# Substitutions in a minibinder against an SRPBCC family protein

The target is an SRPBCC family protein from Zhouia amylolytica.

Target sequence: MKYQHIIIIDLPRNEVVEKFNSVDNLRHWQKGFISFEHLEGTPRKMNAKSYIKYQLGNRKIDMTETVLKNDLPDAFHVTYETEGVFNRQENYFEIIDDYHTKWIAISEFKFTNLIMKIIGTLMPNVFKKQSYAYMVDFKNFAENDISVANEKN

Starting binder sequence: MTKEEKLAFARYRYGRADDVKDAAIDLIKSGKYDKEETIRILIRALRLMSELDEYIDKVEAEQ

Folding the sequences together gives this model.
Amino acid sequence: MKYQHIIIIDLPRNEVVEKFNSVDNLRHWQKGFISFEHLEGTPRKMNAKSYIKYQLGNRKIDMTETVLKNDLPDAFHVTYETEGVFNRQENYFEIIDDYHTKWIAISEFKFTNLIMKIIGTLMPNVFKKQSYAYMVDFKNFAENDISVANEKN
Amino acid sequence: MTKEEKLAFARYRYGRADDVKDAAIDLIKSGKYDKEETIRILIRALRLMSELDEYIDKVEAEQ
């Protein structure tokens, strides 16, 4: 399953990327964020691995993040892996003008166990909508310092 | 029903179907029950959630 989202952030690209690139900011725009733990490699460089925990409703989800490419300010690409789910995310940041940045996010999911294959087949929009919601929450945080920290999912 | 009431009721039903989905997943993983029947329950819950999600989108787009 592969899809694309585009959002316009009303800030210069350098500010967008600085805020996007900060691990300390994840709790402010990723609902359910609990923790980020660097595991191996040089932080933020190719092949760096990190462990990320989320609380989504009554479920805790643990993911392994692997950095595929850090060409910031132009691009940042990662994978996420958890039980039955592989996700590749490709992020591009384009300058529109001195005050506006286009964030293009391309996402691909592969479901590797039966339960997740059934969910991915019957409810593809749940993944698509969740990824866009994170982009909207980032926009609100970056532009206006609106934090989702401690919001219930 | 008002738009807000339609949305509140649809989201409530979605939440109940989501609880059934989670229970079905737990039963499948437990191995204590007929796997084919519990997979059917999972599929029915997911189909209801998909229909409710489409309904919510349609209602949210109303004026």
């Amino acid at each position: 399953m592969k899809y694309q989202h585009i959002i316009i952030i009303d800030l210069p690209r350098n500010e967008v990327v600085e805020k996007f690139n900060s691990v300390d900011n994840l709790r402010h725009w990723q609902k359910g964020f609990i923790s980020f733990e660097h595991l191996e490699g040089t932080p933020r460089k190719m092949n760096a691995k990190s462990y990320i925990k989320y609380q989504l409703g009554n479920r805790k989800i643990d993911m392994t993040e692997t950095v595929l490419k850090n060409d910031l300010p132009d691009a940042f690409h990662v994978t996420y892996e958890t039980e039955g789910v592989f996700n590749r995310q490709e992020n591009y940041f384009e300058i529109i003008d001195d005050y506006h940045t286009k964030w293009i996010a391309i996402s691909e999911f592969k479901f590797t166990n039966l339960i997740m294959k059934i969910i991915g087949t019957l409810m593809p929009n749940v993944f698509k909508k969740q990824s866009y919601a994170y982009m909207v929450d980032f926009k609100n945080f970056a532009e206006n310092d609106i934090s989702v920290a401690n919001e219930k999912n | 029903m008002t738009k807000e009431e339609k949305l509140a009721f649809a989201r409530y039903r979605y939440g109940r179907a989501d609880d059934v989905k989670d229970a079905a997943i737990d039963l499948i993983k437990s191995g204590k029950y007929d796997k084919e029947e519990t997979i059917r329950i999972l599929i029915r819950a997911l189909r209801l959630m998909s229909e409710l999600d489409e309904y919510i989108d349609k209602v949210e787009a109303e004026q």

Every structure and outcome here reflects a computed prediction of the interface rather than a laboratory measurement.

## Tyr14Leu

Problem: Tyr14, in the binder's first helix, rests against the target's loop residue Met123. Can leucine take its place?

Solution: Predicted binding is far weaker, so the starting design remains the parent, the design on which variants are built. The variant has no reliable placement on the target. Tyrosine's ring or hydroxyl may supply something leucine lacks.

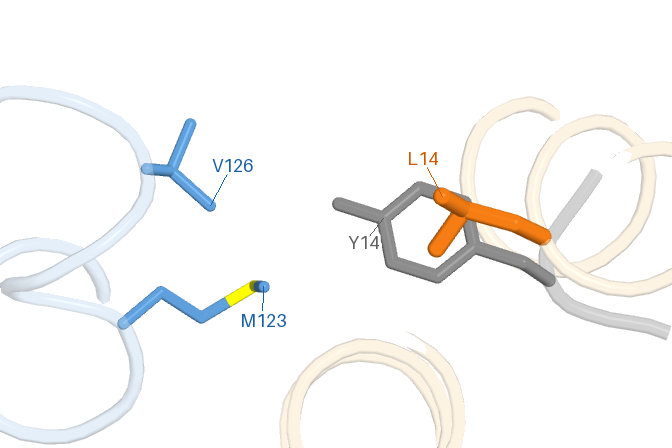
Tyr14Leu, with the old side chain gray, the new one orange, and target Met123 and Val126 blue. These views use one predicted model apiece and draw its polar contacts as dashes; the text goes by what most predictions agree on, which may be fewer bonds.

## Leu46Ile

Problem: Leu46, in the binder's second helix, sits against target Ile118, Ile119, Leu122 and Met123. What happens with its isomer, isoleucine?

Solution: The variant is predicted to bind more weakly and is dropped. Ile46 retains these contacts except Ile118, while binder Lys29 loses touch with target Ile115. Branching next to the backbone may fit this hydrophobic patch poorly.

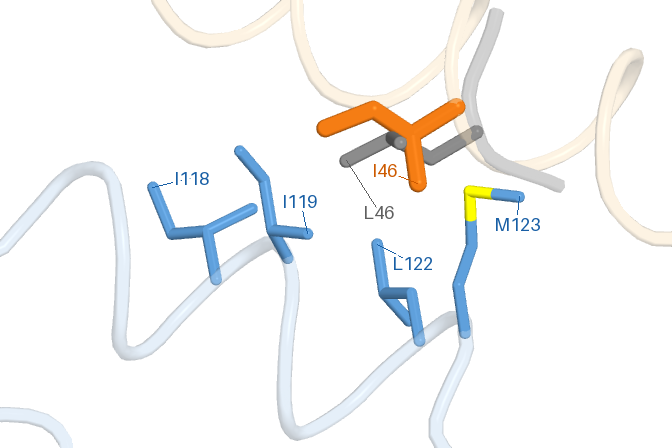
Leu46Ile with target Ile118, Ile119, Leu122 and Met123.

## Glu51Ala

Problem: Glu51, in the binder's second helix, makes no lasting contact with the target. Does substituting alanine matter?

Solution: Predicted binding is stronger, and this variant becomes the parent. Ala51 has no lasting contact either, so contacts do not explain the gain. Alanine's preference for helices might help.

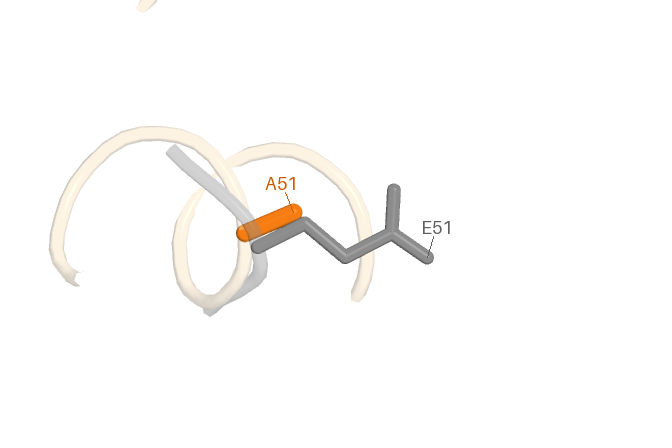
Glu51Ala, with no target residue close enough to draw.

## Asp53Trp

Problem: Asp53, in the binder's second helix, forms a salt bridge with Lys129 on a target helix. How does tryptophan fare here?

Solution: It makes predicted binding much weaker, and the parent stays. Trp53 lies against target Val126 and Lys129, but the salt bridge is gone. Added nonpolar surface apparently cannot replace the charge pair.

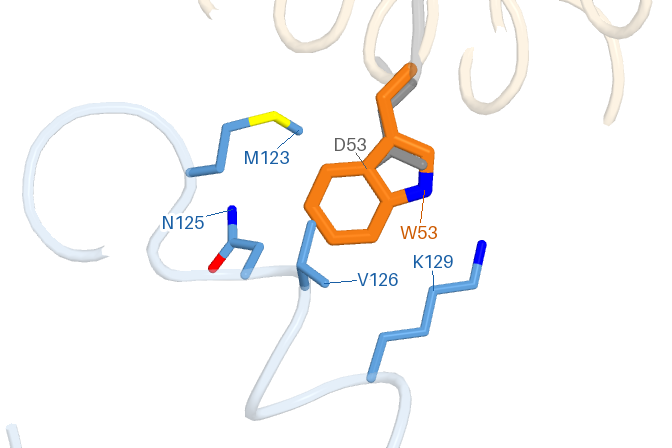
Asp53Trp with target Met123, Asn125, Val126 and Lys129.

## Arg47Asn

Problem: Arg47, in the binder's second helix, only grazes target Leu122. What does the shorter, neutral asparagine do?

Solution: Predicted binding weakens, so arginine is kept. Asn47 also grazes Leu122, leaving the loss unexplained by contacts. Arginine's charge, flexible reach or greater helix preference could matter.

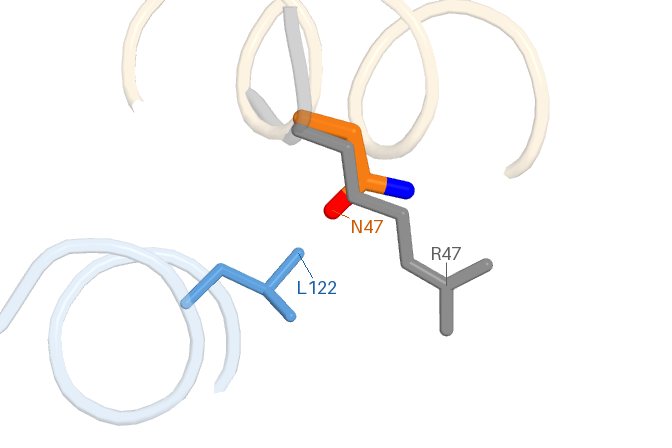
Arg47Asn beside target Leu122.

## Asp57Thr

Problem: Asp57, a helical turn beyond binder Asp53, also forms a salt bridge with target Lys129. What follows from substituting threonine?

Solution: The variant is set aside, with far weaker predicted binding. Thr57 hardly reaches Lys129 and has no charge to offer it, so the lost salt bridge is a likely cause.

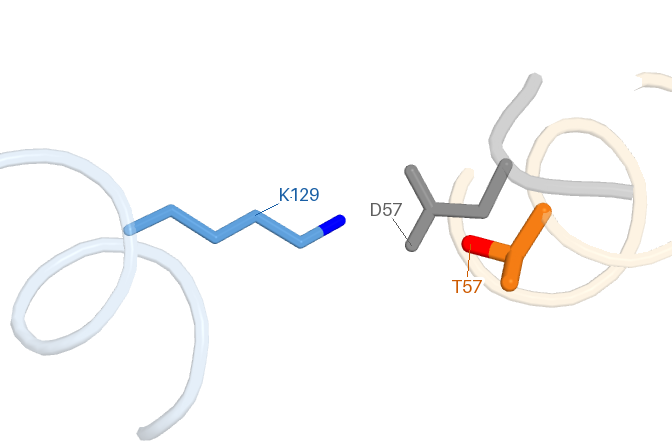
Asp57Thr beside target Lys129.

## Glu54Asp

Problem: Glu54, in the binder's second helix, has no consistent partner on the target. Does shortening it to aspartate change anything?

Solution: Predicted binding is about the same, and the parent is retained. Asp54 likewise has no partner, and keeping the charge at an uninvolved position probably disturbs little.

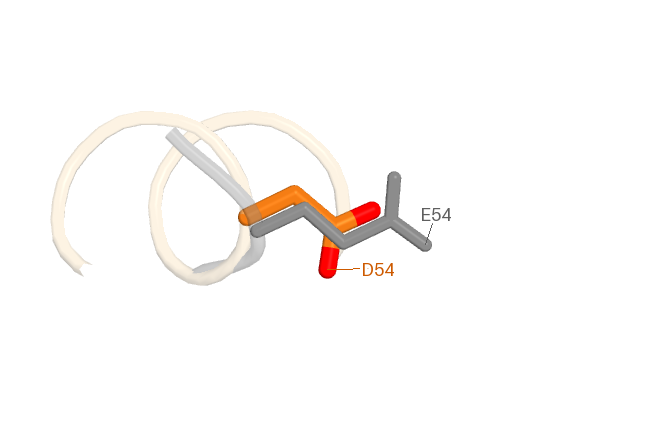
Glu54Asp, with no target residue near enough to show.

## Ile28Glu

Problem: Ile28, in the binder's first helix, leans on Ile115 in a target helix. What is the effect of a charged glutamate?

Solution: Little changes in predicted binding, and Ile28 stays. Glu28 still meets Ile115, perhaps through its methylene groups. Binder Ile39 and Leu42 gain packing against target Ile118 and Ile115, respectively, while binder Lys29 nears the similarly charged target Arg59. These shifts may offset one another.

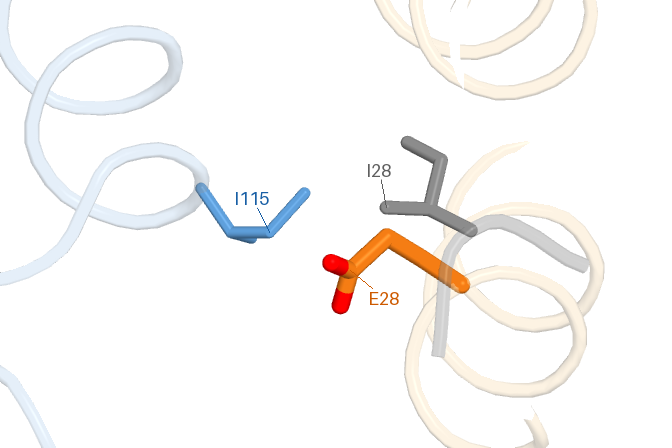
Ile28Glu beside target Ile115.

## Asp57Glu

Problem: Binder Asp57 pairs with target Lys129. How does glutamate, with the same charge and an extra methylene, compare?

Solution: Predicted binding is much weaker, so aspartate remains. Glu57 keeps its salt bridge, but binder Asp53 loses its own to Lys129. The longer side chain seems to upset the geometry that lets both acids share the lysine.

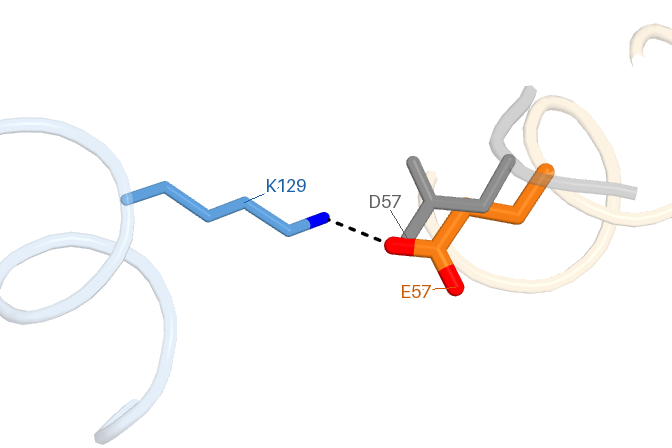
Asp57Glu beside target Lys129.

## Ile39Thr

Problem: Ile39, in the binder's second helix, lightly brushes target Leu114 and Ile118. What comes of a smaller, more polar threonine?

Solution: Predicted binding is essentially unchanged, and the parent stands. Thr39 brushes only Ile118, suggesting that the faint contact with Leu114 contributes little.

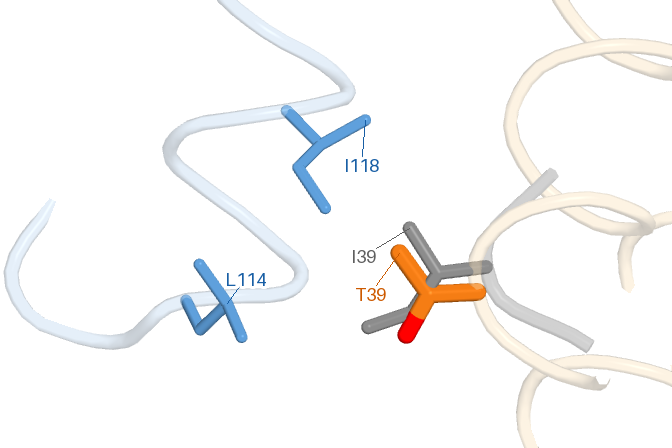
Ile39Thr with target Leu114 and Ile118.

## Ile43Ala

Problem: Ile43, in the binder's second helix, presses against Leu122 on a target helix. What does trimming it to alanine do?

Solution: Predicted binding becomes far weaker, and the substitution is discarded. Ala43 scarcely reaches Leu122, so useful hydrophobic packing is probably lost.

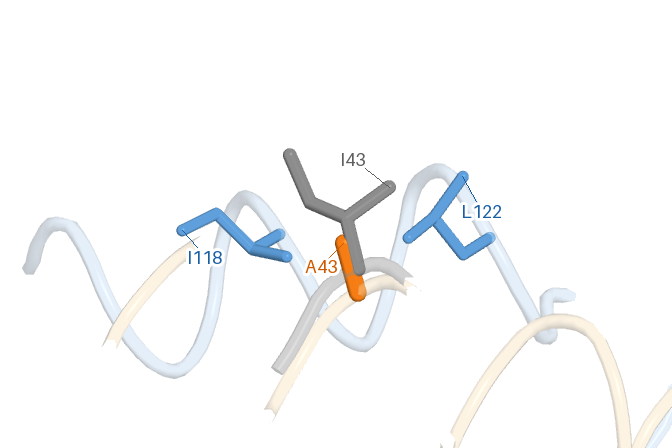
Ile43Ala with target Ile118 and Leu122.

## Ile43Trp

Problem: Binder Ile43 contacts target Leu122. How does the much larger tryptophan perform?

Solution: The prediction is for much weaker binding, so isoleucine stays. Trp43 meets both Ile118 and Leu122 of the target, but its bulk may fit awkwardly. Binder Lys29 also approaches target Arg59, although these like charges come close in Ile28Glu without a net penalty.

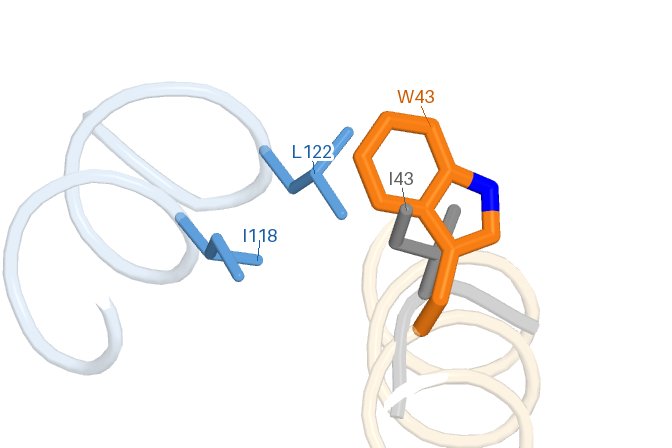
Ile43Trp with target Ile118 and Leu122.

## Arg47Tyr

Problem: Binder Arg47 makes only glancing contact with target Leu122. What does an aromatic tyrosine bring?

Solution: Weaker predicted binding leaves the parent in place. Tyr47's contact with Leu122 is also marginal, so contacts again offer no explanation. Together with Arg47Asn, this suggests that arginine's charge or long, flexible chain is useful.

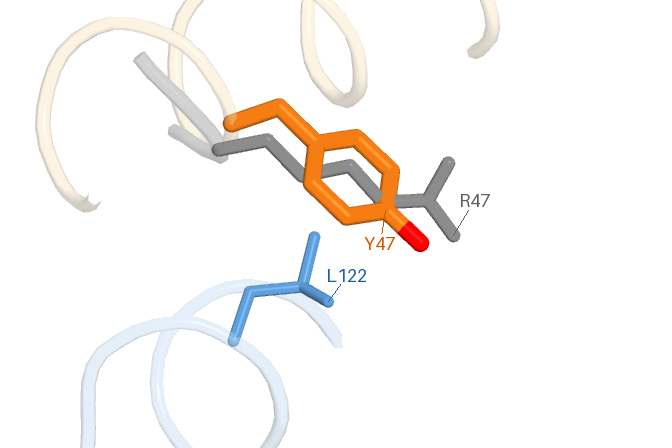
Arg47Tyr beside target Leu122.

## Leu46Asp

Problem: Binder Leu46 lies against target Ile118, Ile119, Leu122 and Met123. What happens when aspartate replaces it?

Solution: Predicted binding is far weaker, and the variant is dropped. No dependable bound arrangement emerges. A carboxylate would probably have to shed water against this nonpolar patch with no partner to compensate.

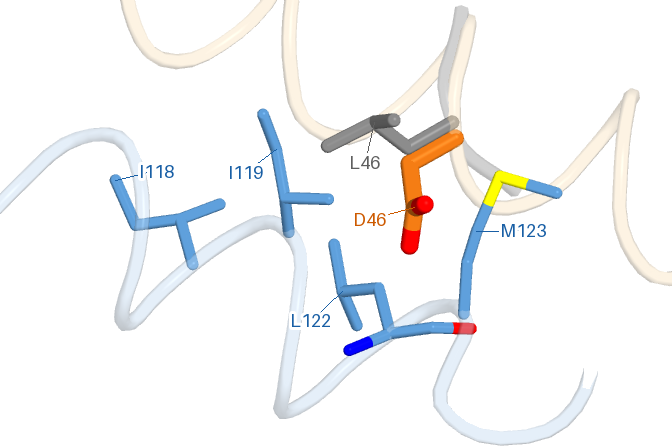
Leu46Asp laid onto the parent's pose, with target Ile118, Ile119, Leu122 and Met123.

## Leu46Phe

Problem: Binder Leu46 touches that same patch of target Ile118, Ile119, Leu122 and Met123. How does the larger, hydrophobic phenylalanine fare?

Solution: This variant is also dropped for much weaker predicted binding. Its position on the target is uncertain, so no contacts can be assigned. The rigid ring may be too large for the available space.

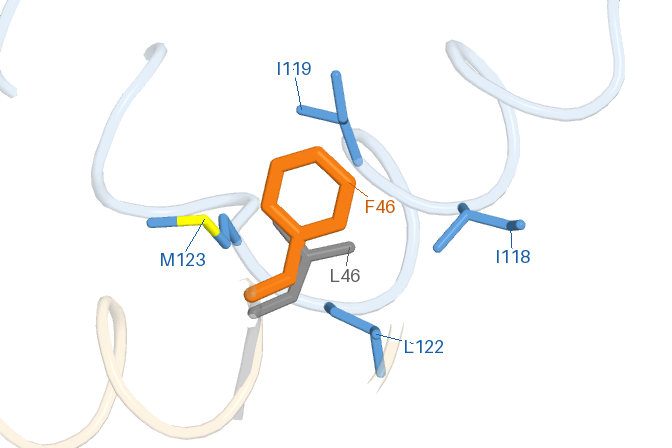
Leu46Phe with target Ile118, Ile119, Leu122 and Met123.

## Leu46Ala

Problem: Binder Leu46 spans target Ile118, Ile119, Leu122 and Met123. What results from leaving only alanine's methyl group?

Solution: Predicted binding is stronger, and this variant, which also carries Glu51Ala, becomes the parent. Ala46 touches just Leu122 and Met123. Binder Leu42 gains contact with target Ile115, and binder Ser50 forms a hydrogen bond to the backbone of target Leu122, while binder Tyr14 loses its packing against Met123.

A small nonpolar residue may let the helix settle into a better fit. That would agree with the losses seen for branched isoleucine, bulky phenylalanine and charged aspartate.

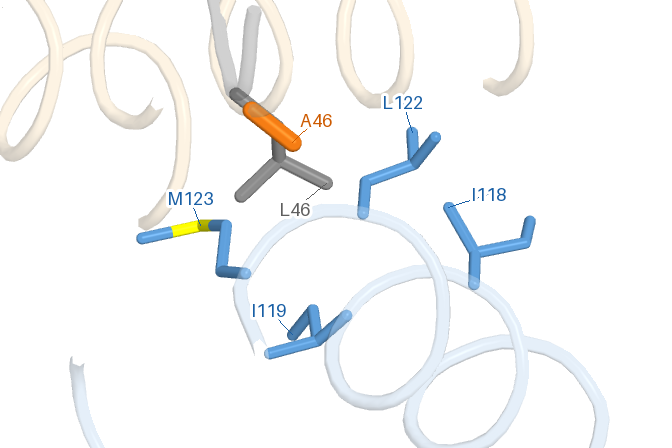
Leu46Ala with target Ile118, Ile119, Leu122 and Met123.

## Tyr14Val

Problem: In the new parent, binder Tyr14 only skims target Met123 and Val126. What does valine do in its place?

Solution: Predicted binding is far weaker, so tyrosine is kept. Val14 has no persistent target contact, though losing such light contacts hardly explains so large an effect. Since leucine also fares badly, tyrosine may support the binder's own structure.

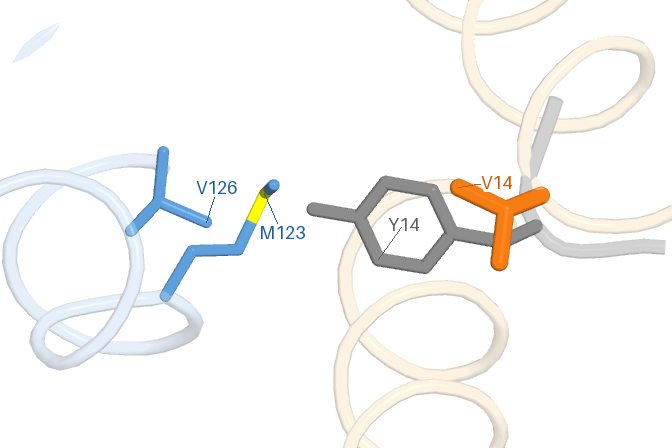
Tyr14Val with target Met123 and Val126.

## Glu51Ala and Leu46Ala together

The best design overall carries Glu51Ala and Leu46Ala. Its predicted binding is far stronger than the starting design's, and its interface is modelled with confidence.

Final binder sequence: MTKEEKLAFARYRYGRADDVKDAAIDLIKSGKYDKEETIRILIRAARLMSALDEYIDKVEAEQ

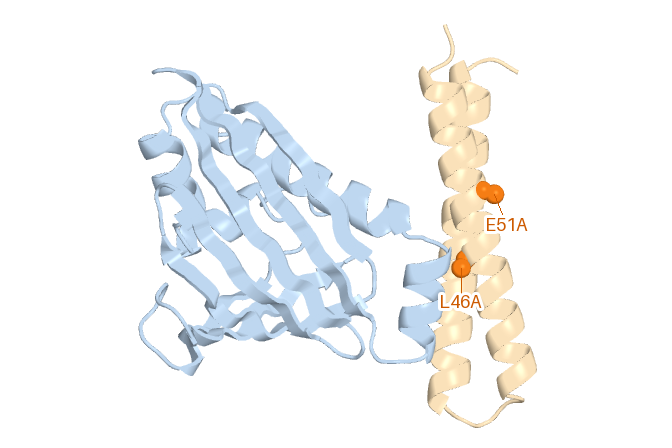
The final complex, with the target pale blue, the binder pale orange, and the side chains from Glu51Ala and Leu46Ala as orange spheres.

The predictions favor a closely fitted hydrophobic face against target Ile115, Ile118, Leu122 and Met123, supplied by binder Ile25, Ile28, Leu42, Ile43, Ala46 and Met49. Among the residues tried, position 43 does best with the medium-sized isoleucine and position 46 with the small alanine, which comes with a hydrogen bond from binder Ser50 to the target's backbone.

Beside this face, they favor short acidic side chains at binder positions 53 and 57, sharing target Lys129. Binder Asp22 and Lys29 form further salt bridges with target Arg59 and Glu83, respectively, though no variant tests them. The binder also does best with tyrosine at 14, arginine at 47 (which rests on target Leu122 in the final model) and alanine at 51, while positions 28, 39 and 54 tolerate the substitutions tried.

The predictions argue against bulk, negative charge or branching near the backbone at binder position 46, a much smaller or larger residue at 43, and a smaller aliphatic residue at 14. They also disfavor disturbing either salt bridge to target Lys129, even by a substitution that preserves the charge.